Engineer: The site features a phenylalanine on one strand of the target, a copper/zinc superoxide dismutase domain protein from Streptomycetaceae. The binder is a 64-residue minibinder.

Target: MTYDKSLVPTSATAFIAELRVGGKGMEHREGGEGQGHRMKYKGTFVFLSVRGLTPHHHYGIHVHTKPCGTKPDSSGPHYQNKEDPRQPSTNPKYANPHNEVWLDVTTNGAGKGYAKSWQKWQFRSGEARSVVIHKHATGTTQGKAGQAGARVACVNVPFK

Starting binder: QRRREEFEEDLRLFLSFFRNELGVGDAKSRTRIVDGRLVADVEFFDKDGEKVRFTFNKSYPLPQ

In silico complex, binder last:
């Protein structure tokens, strides 16, 4: 769903993948600390690839708590592992790339880009429902943390 | 068909990053069409060739 066709044309595409990695109860194998087949980590890996966006542009991109709707705000706030009691969240203690999933992309001359995020936590069930593309790069400073301007596109993603 | 090629390219890139970032030895994938959507089935293998279990969730927005 696009909210600004000049920044995200209707012909644009997104490839989004999520891998939930490990868990205490799932990876108990003989040897325990092995690489590759006996993961000692628990977390979530998220990958994004976009095509057909405006070339040479910085997009702020995040996981949001609610599904996409006809209004940009339908997708709700950013998903946070530790939830900021003050919303909208602009405190870098909470609005940061280790507590939220940030997938910012700077597109190349062909309007393509990719991003990845590795988190040591897993989504709470049913609380991560969309990926939202914003007009600007994600701010990181006090009072601007997590802010990226207008929501220009939204993709429904049923994160586990 | 261009969409399939783009999907497979993106899938290959994703698997390359995952293998390199997390030390998984190999990944095999098979692309198929389910209800008009491109879907990938992916298996991960350790360096010894034994299958490694991951919970794999994918979401592919379809251009409308």
């Amino acid at each position: 769903m696009t909210y600004d066709k000049s920044l995200v044309p209707t012909s644009a595409t997104a490839f989004i993948a999520e891998l939930r990695v490990g868990g205490k109860g799932m990876e108990h194998r003989e040897g325990g600390e092995g690489q590759g087949h006996r993961m000692k980590y628990k977390g979530t890996f998220v990958f994004l690839s976009v095509r057909g966006l405006t070339p040479h542009h910085h997009y702020g991109i995040h996981v949001h708590t609610k599904p996409c709707g006809t209004k940009p705000d339908s997708s709700g706030p950013h998903y946070q592992n530790k939830e900021d009691p003050r919303q909208p969240s602009t405190n870098p203690k909470y609005a940061n790339p280790h507590n939220e999933v940030w997938l910012d992309v700077t597109t190349n001359g062909a309007g393509k880009g990719y991003a990845k995020s590795w988190q040591k936590w897993q989504f709470r069930s049913g609380e991560a429902r969309s990926v939202v593309i914003h007009k600007h790069a994600t701010g990181t400073t006090q009072g601007k943390a997590g802010q990226a301007g207008a929501r220009v596109a939204c993709v429904n993603v049923p994160f586990k | 068909q261009r969409r399939r090629e783009e999907f497979e390219e993106d899938l290959r890139l994703f698997l390359s990053f995952f293998r390199n970032e997390l030390g998984v030895g190999d990944a095999k994938s098979r692309t198929r069409i389910v209800d008009g959507r491109l879907v990938a089935d992916v298996e991960f293998f350790d360096k010894d060739g034994e299958k490694v279990r991951f919970t794999f969730n994918k979401s592919y927005p379809l251009p409308q």

How do they meet?

Analyst: That phenylalanine is target F15. The binder's first helix lies across it and the neighboring target residues F45 and F47, while its third strand pairs with the target backbone from I16 to R20. All structures and binding effects here are a model's predictions, presumably sensible guesses, but never measurements.

Engineer: What do E6F, D10Y and E21H in the helix do?

Analyst: The design scores below the start. Binder E6 and D10 engaged target R51, and binder E21 formed a salt bridge with target K116. Removing these acids may cost charge pairing, and the rings may crowd the site, but the model cannot place this binder reliably.

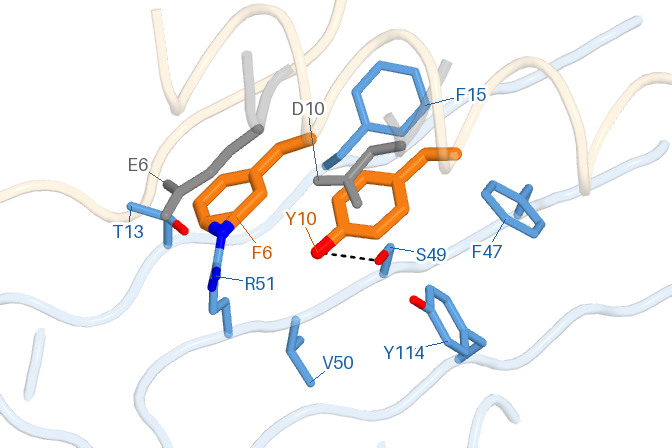
D10Y and E6F near target F15, S49 and R51, with old side chains gray, new ones orange and target residues blue. These views use one predicted model apiece and draw its polar contacts as dashes; the text goes by what most predictions agree on, which may be fewer bonds.

Engineer: And L11Q, L13N and F14M, also in the helix?

Analyst: The prediction is essentially unchanged. The polar replacements only graze target F15 and F47, where the leucines packed. Binder M14 keeps target F15, A17 and F47 but loses L19 and F45. New contacts from binder F18 and Y60 may compensate.

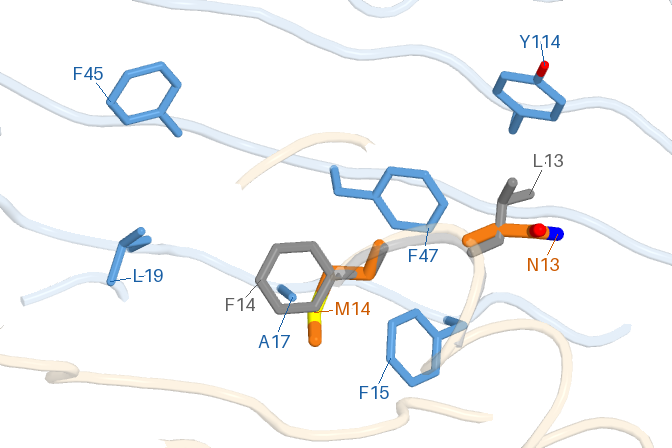
F14M and L13N near target F15, A17, F47 and Y114.

Engineer: What about E9D and E21D in the helix, with V24I just beyond?

Analyst: They score level with the start. The shorter binder D9 hardly reaches target R51, while D21 keeps the salt bridge to target K116. Binder position 24 makes no lasting contact either way. The bridge from position 9 seems dispensable here.

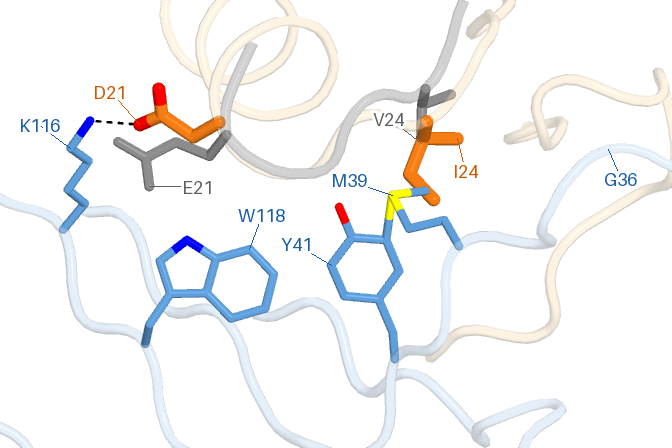
E21D and V24I near target Y41, K116 and W118.

Engineer: How do S59E, Y60V and P63Q fare, from the third strand into the tail?

Analyst: The predicted effect is neutral. Binder position 59 loses its backbone bond to target I16. V60 trades packing on target F15 for V155 and a backbone bond to A14, and binder Q63 hydrogen-bonds to target T10. Gains and losses may cancel.

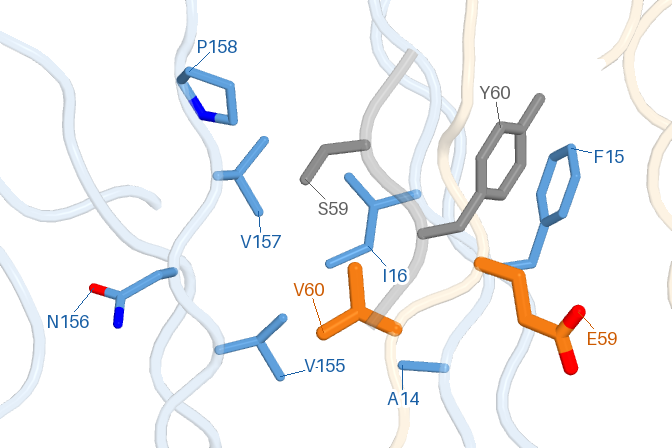
Y60V and S59E near target A14, F15, I16 and V155.

Engineer: What of E9D, F17Y and L22I along the helix?

Analyst: Predicted binding stays about the same, so the start remains the running best. Binder Y17 keeps the ring's packing and adds a hydrogen bond to target Y114. Binder I22 adds target Y41 alongside W118, while D9 again loses the salt bridge to target R51.

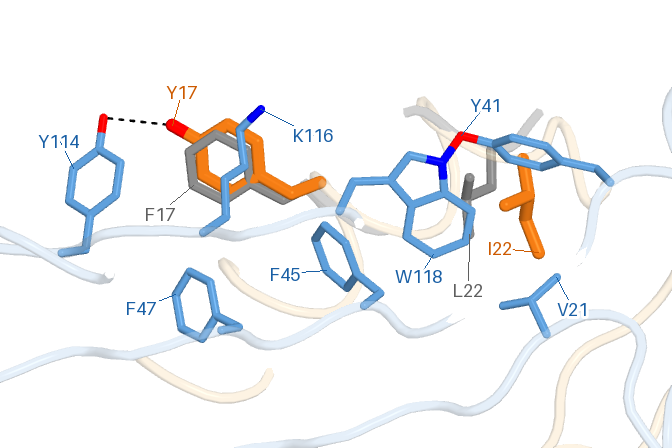
F17Y and L22I near target Y41, F47, Y114 and W118.

Engineer: Suppose we take E6Q in the helix, with T55E and N57V in the third strand?

Analyst: That comes out ahead in the prediction and becomes the running best. Binder Q6 still rests on target R51, but positions 55 and 57 lose backbone bonds to target R20 and E18. Binder Y60 shifts from target F15 to V157. Valine generally favors strands, but the contacts don't explain the gain.

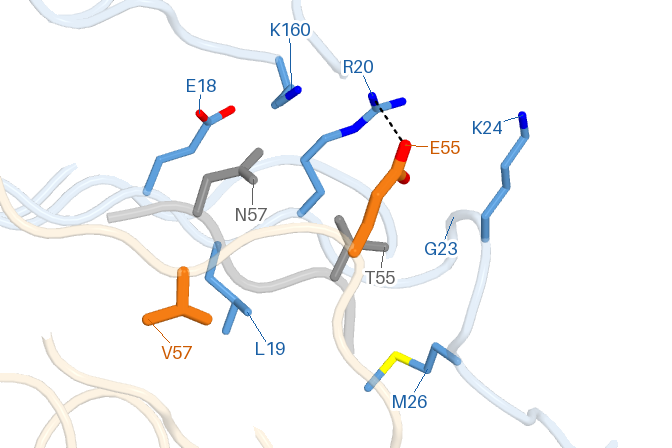
N57V and T55E near target E18, L19, R20 and K160.

Engineer: What does R53P do in the loop before that strand?

Analyst: It scores about even with the running best and is not kept. Neither side chain contacts the target consistently, although binder V57 and S59 gain backbone bonds to target E18 and I16.

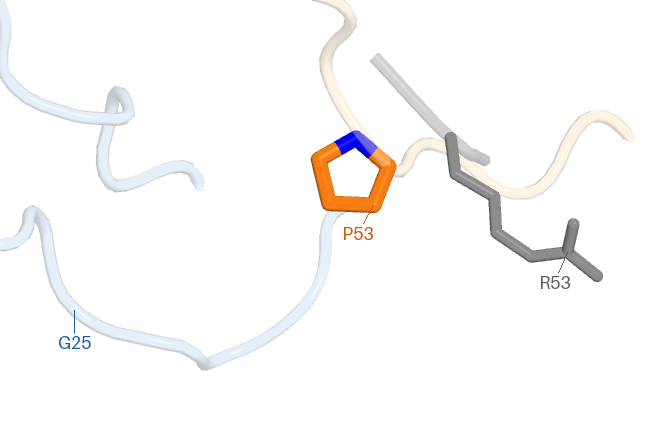
R53P near target G25.

Engineer: And Y60N, just after the strand?

Analyst: It is predicted to bind worse. In the running best, binder Y60 packs against target I16, V157 and P158. A small polar amide probably cannot cover that nonpolar patch, though the mutant's placement is too uncertain to confirm this.

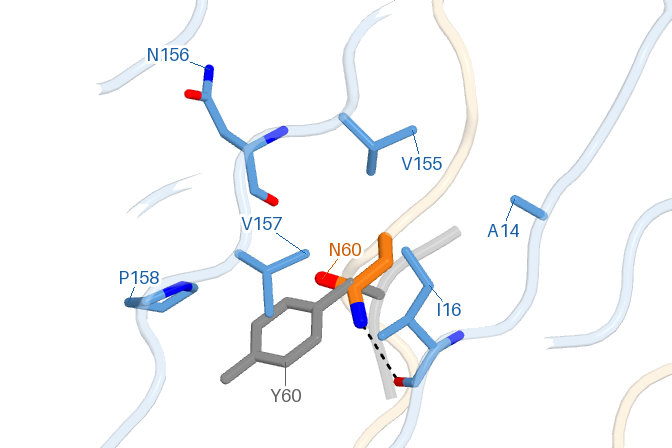
Y60N near target I16, V157 and P158.

Engineer: What if R53P comes with F54S and K58V in the strand?

Analyst: The design is a far better predicted binder, and all these mutations carry forward. Binder P53 gains a backbone bond to target G22 and packs on M26. Binder S54 and V58 pack on target L19 and F15, where their predecessors made only glancing contacts nearby. R53P alone was neutral, so the gain seems to need one or both strand mutations, perhaps letting the strand sit closer.

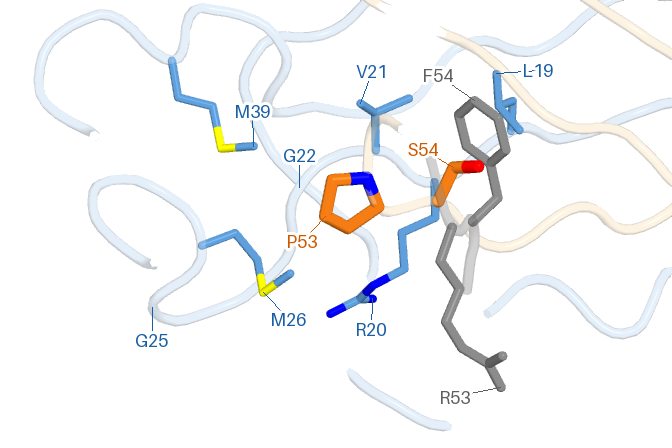
R53P and F54S near target L19, G22 and M26.

Engineer: How does E55A in that strand compare?

Analyst: Its predicted effect is negative. Binder A55 keeps the backbone bond to target R20 and contact with K160, but no longer packs on R20. Binder S54 also loses target L19. Glutamate's length and charge may suit those basic neighbors.

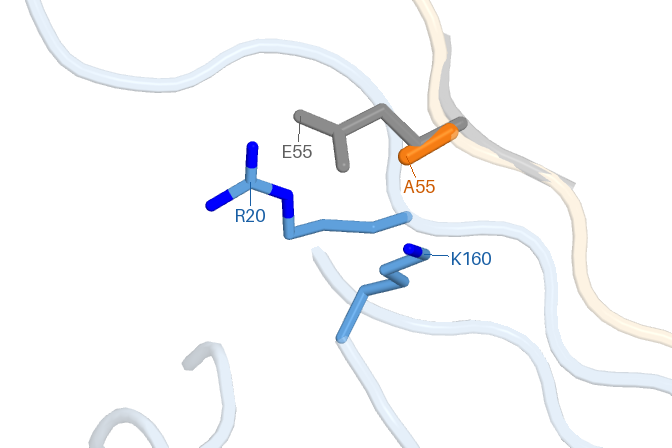
E55A near target R20 and K160.

Engineer: What about L22I in the helix, F44Y in the second strand and S54D in the third?

Analyst: They score far below the running best. Binder I22 keeps target W118 but loses Y41, and binder Y44 leaves target L19. Binder D54 still touches that leucine, putting a charge against a nonpolar surface. That could be costly, but no mutation is isolated.

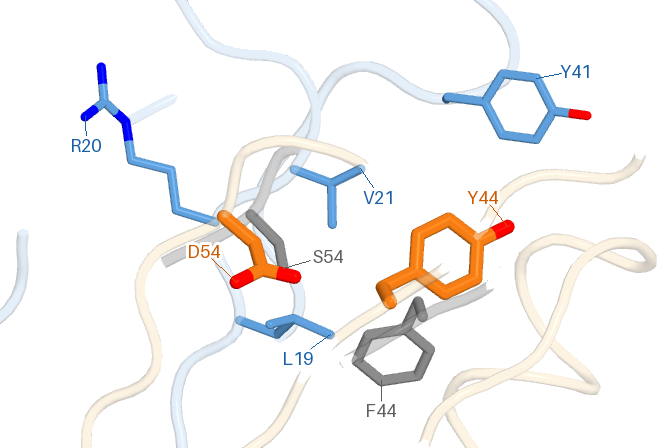
S54D and F44Y near target L19, V21 and Y41.

Engineer: And F56K, midway along the third strand?

Analyst: It falls far behind in the prediction. Binder F56 packed on target A17 and L19, whereas lysine merely brushes E18. Binder P53 also loses its bond to target G22. The ring probably supplies nonpolar packing that a flexible, charged chain cannot replace.

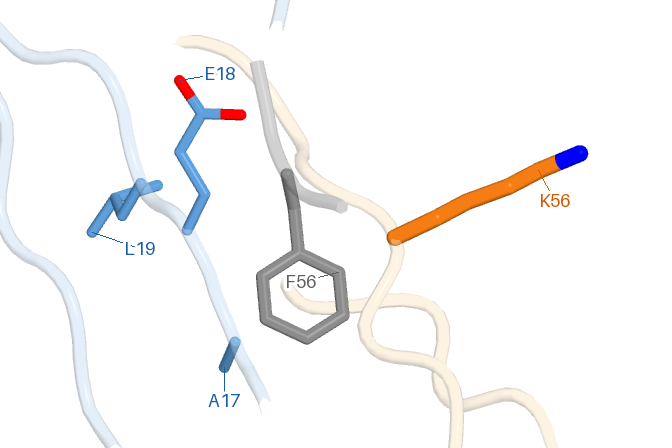
F56K near target A17, E18 and L19.

Engineer: What happens with E55Y?

Analyst: It is a poorer predicted binder. Tyrosine keeps the contacts with target R20 and K160, yet the binder loses packing on target Y41, F45 and W118. Since alanine also scores lower, the negative charge may matter more than bulk.

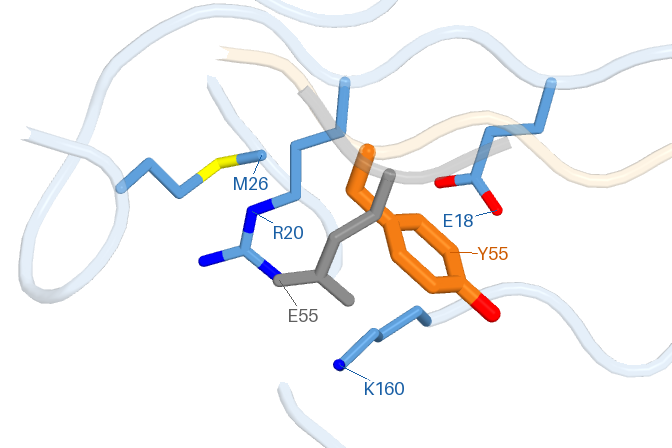
E55Y near target R20 and K160.

Engineer: Back in the helix, how do F7V, E9Q and D10I do?

Analyst: Predicted binding is much worse, and no dependable arrangement emerges. Binder F7 and D10 packed on target F15, while binder E9 and D10 formed salt bridges with target R51. Shrinking the ring while removing both charges may be too much. Valine and isoleucine also tend to suit helices poorly.

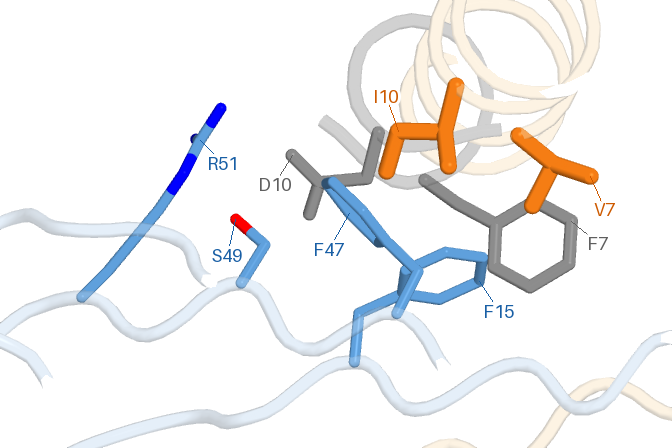
D10I and F7V near target F15, S49 and R51.

Engineer: What does P63M do in the tail?

Analyst: It scores above the running best and replaces it. Proline scarcely met target T10, whereas binder M63 packs on target V8, T10, A12 and V155 and forms a backbone bond with A12. Binder Q64 also bonds to the backbone of target T2. Methionine's reach and the amide hydrogen that proline lacks plausibly help anchor the tail.

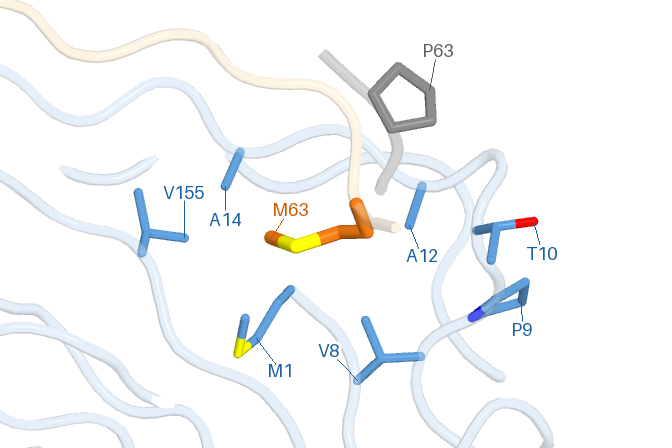
P63M near target V8, T10, A12 and V155, with the old binder laid onto the new pose.

Engineer: And D10S and F17V in the helix, with S54T in the strand?

Analyst: The predicted effect is positive, giving a new running best. Binder S10 keeps target F15 but gives up S49 and the salt bridge to R51, so that bridge is not essential. Binder V17 trades target F45 for Y114, keeping F47 and K116. Binder T54 adds target V21 to L19, plausibly through its extra methyl, though credit can't be divided.

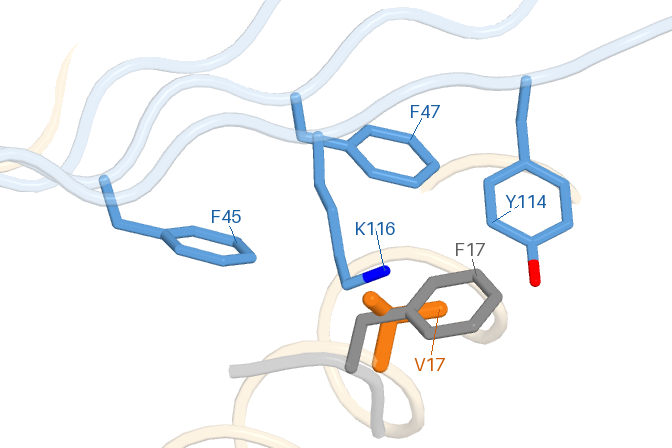
F17V near target F45, F47, Y114 and K116.

Engineer: What about Q6K in the helix, with D46N and Y60W in loops?

Analyst: That design comes out behind in the prediction. Binder K6 pulls away from target R51, perhaps through charge repulsion. Binder position 46 stays marginal, and W60 keeps target F15 but loses A14. Any of them could contribute.

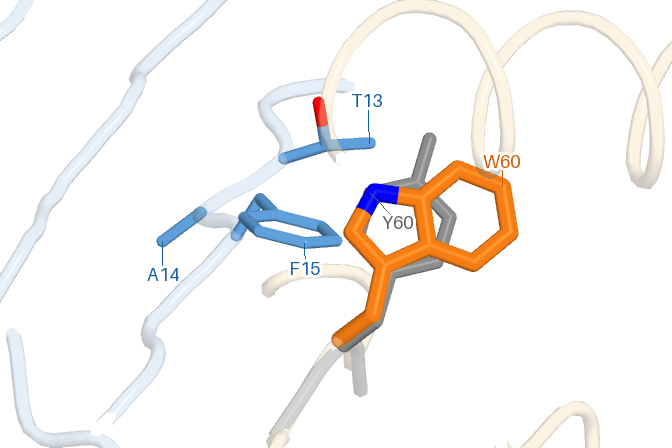
Y60W near target T13, A14 and F15.

Engineer: Which design is best overall?

Analyst: The one carrying E6Q, D10S, F17V, R53P, F54T, T55E, N57V, K58V and P63M. It is predicted to bind far better than the start, with a confidently modelled interface.

Final binder: QRRREQFEESLRLFLSVFRNELGVGDAKSRTRIVDGRLVADVEFFDKDGEKVPTEFVVSYPLMQ

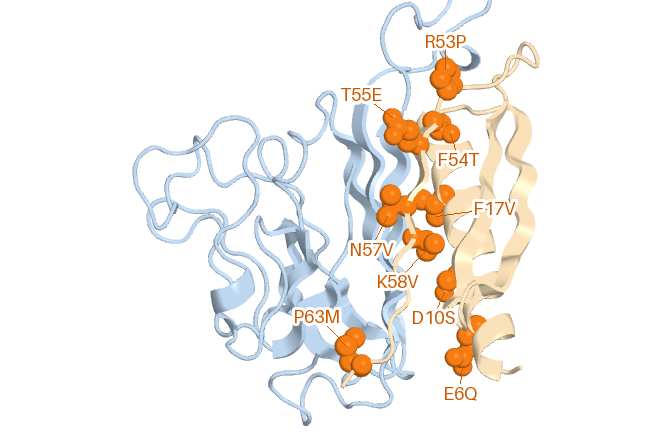
The final complex, with the target pale blue, the binder pale orange and side chains that differ from the start as orange spheres.

Engineer: So what does this target want?

Analyst: The predictions favor nonpolar cover for target F15, A17, L19, F45 and F47, supplied by binder F7, F14, F18, F56 and V58. They also favor backbone pairing along target I16 to G22, with a small uncharged residue at binder position 54 and glutamate at 55. Tyrosine suits binder position 60, and methionine at 63 reaches the patch around target V8 and V155.

At the rim, the best design keeps binder E9 and E21 facing target R51 and K116, while binder positions 10 and 17 accept smaller side chains. The predictions argue against lysine at binder position 56, asparagine at 60, and alanine or tyrosine at 55. Less certainly, since these came with other mutations, they disfavor aspartate at binder position 54, lysine at 6, and removing several helix acids at once.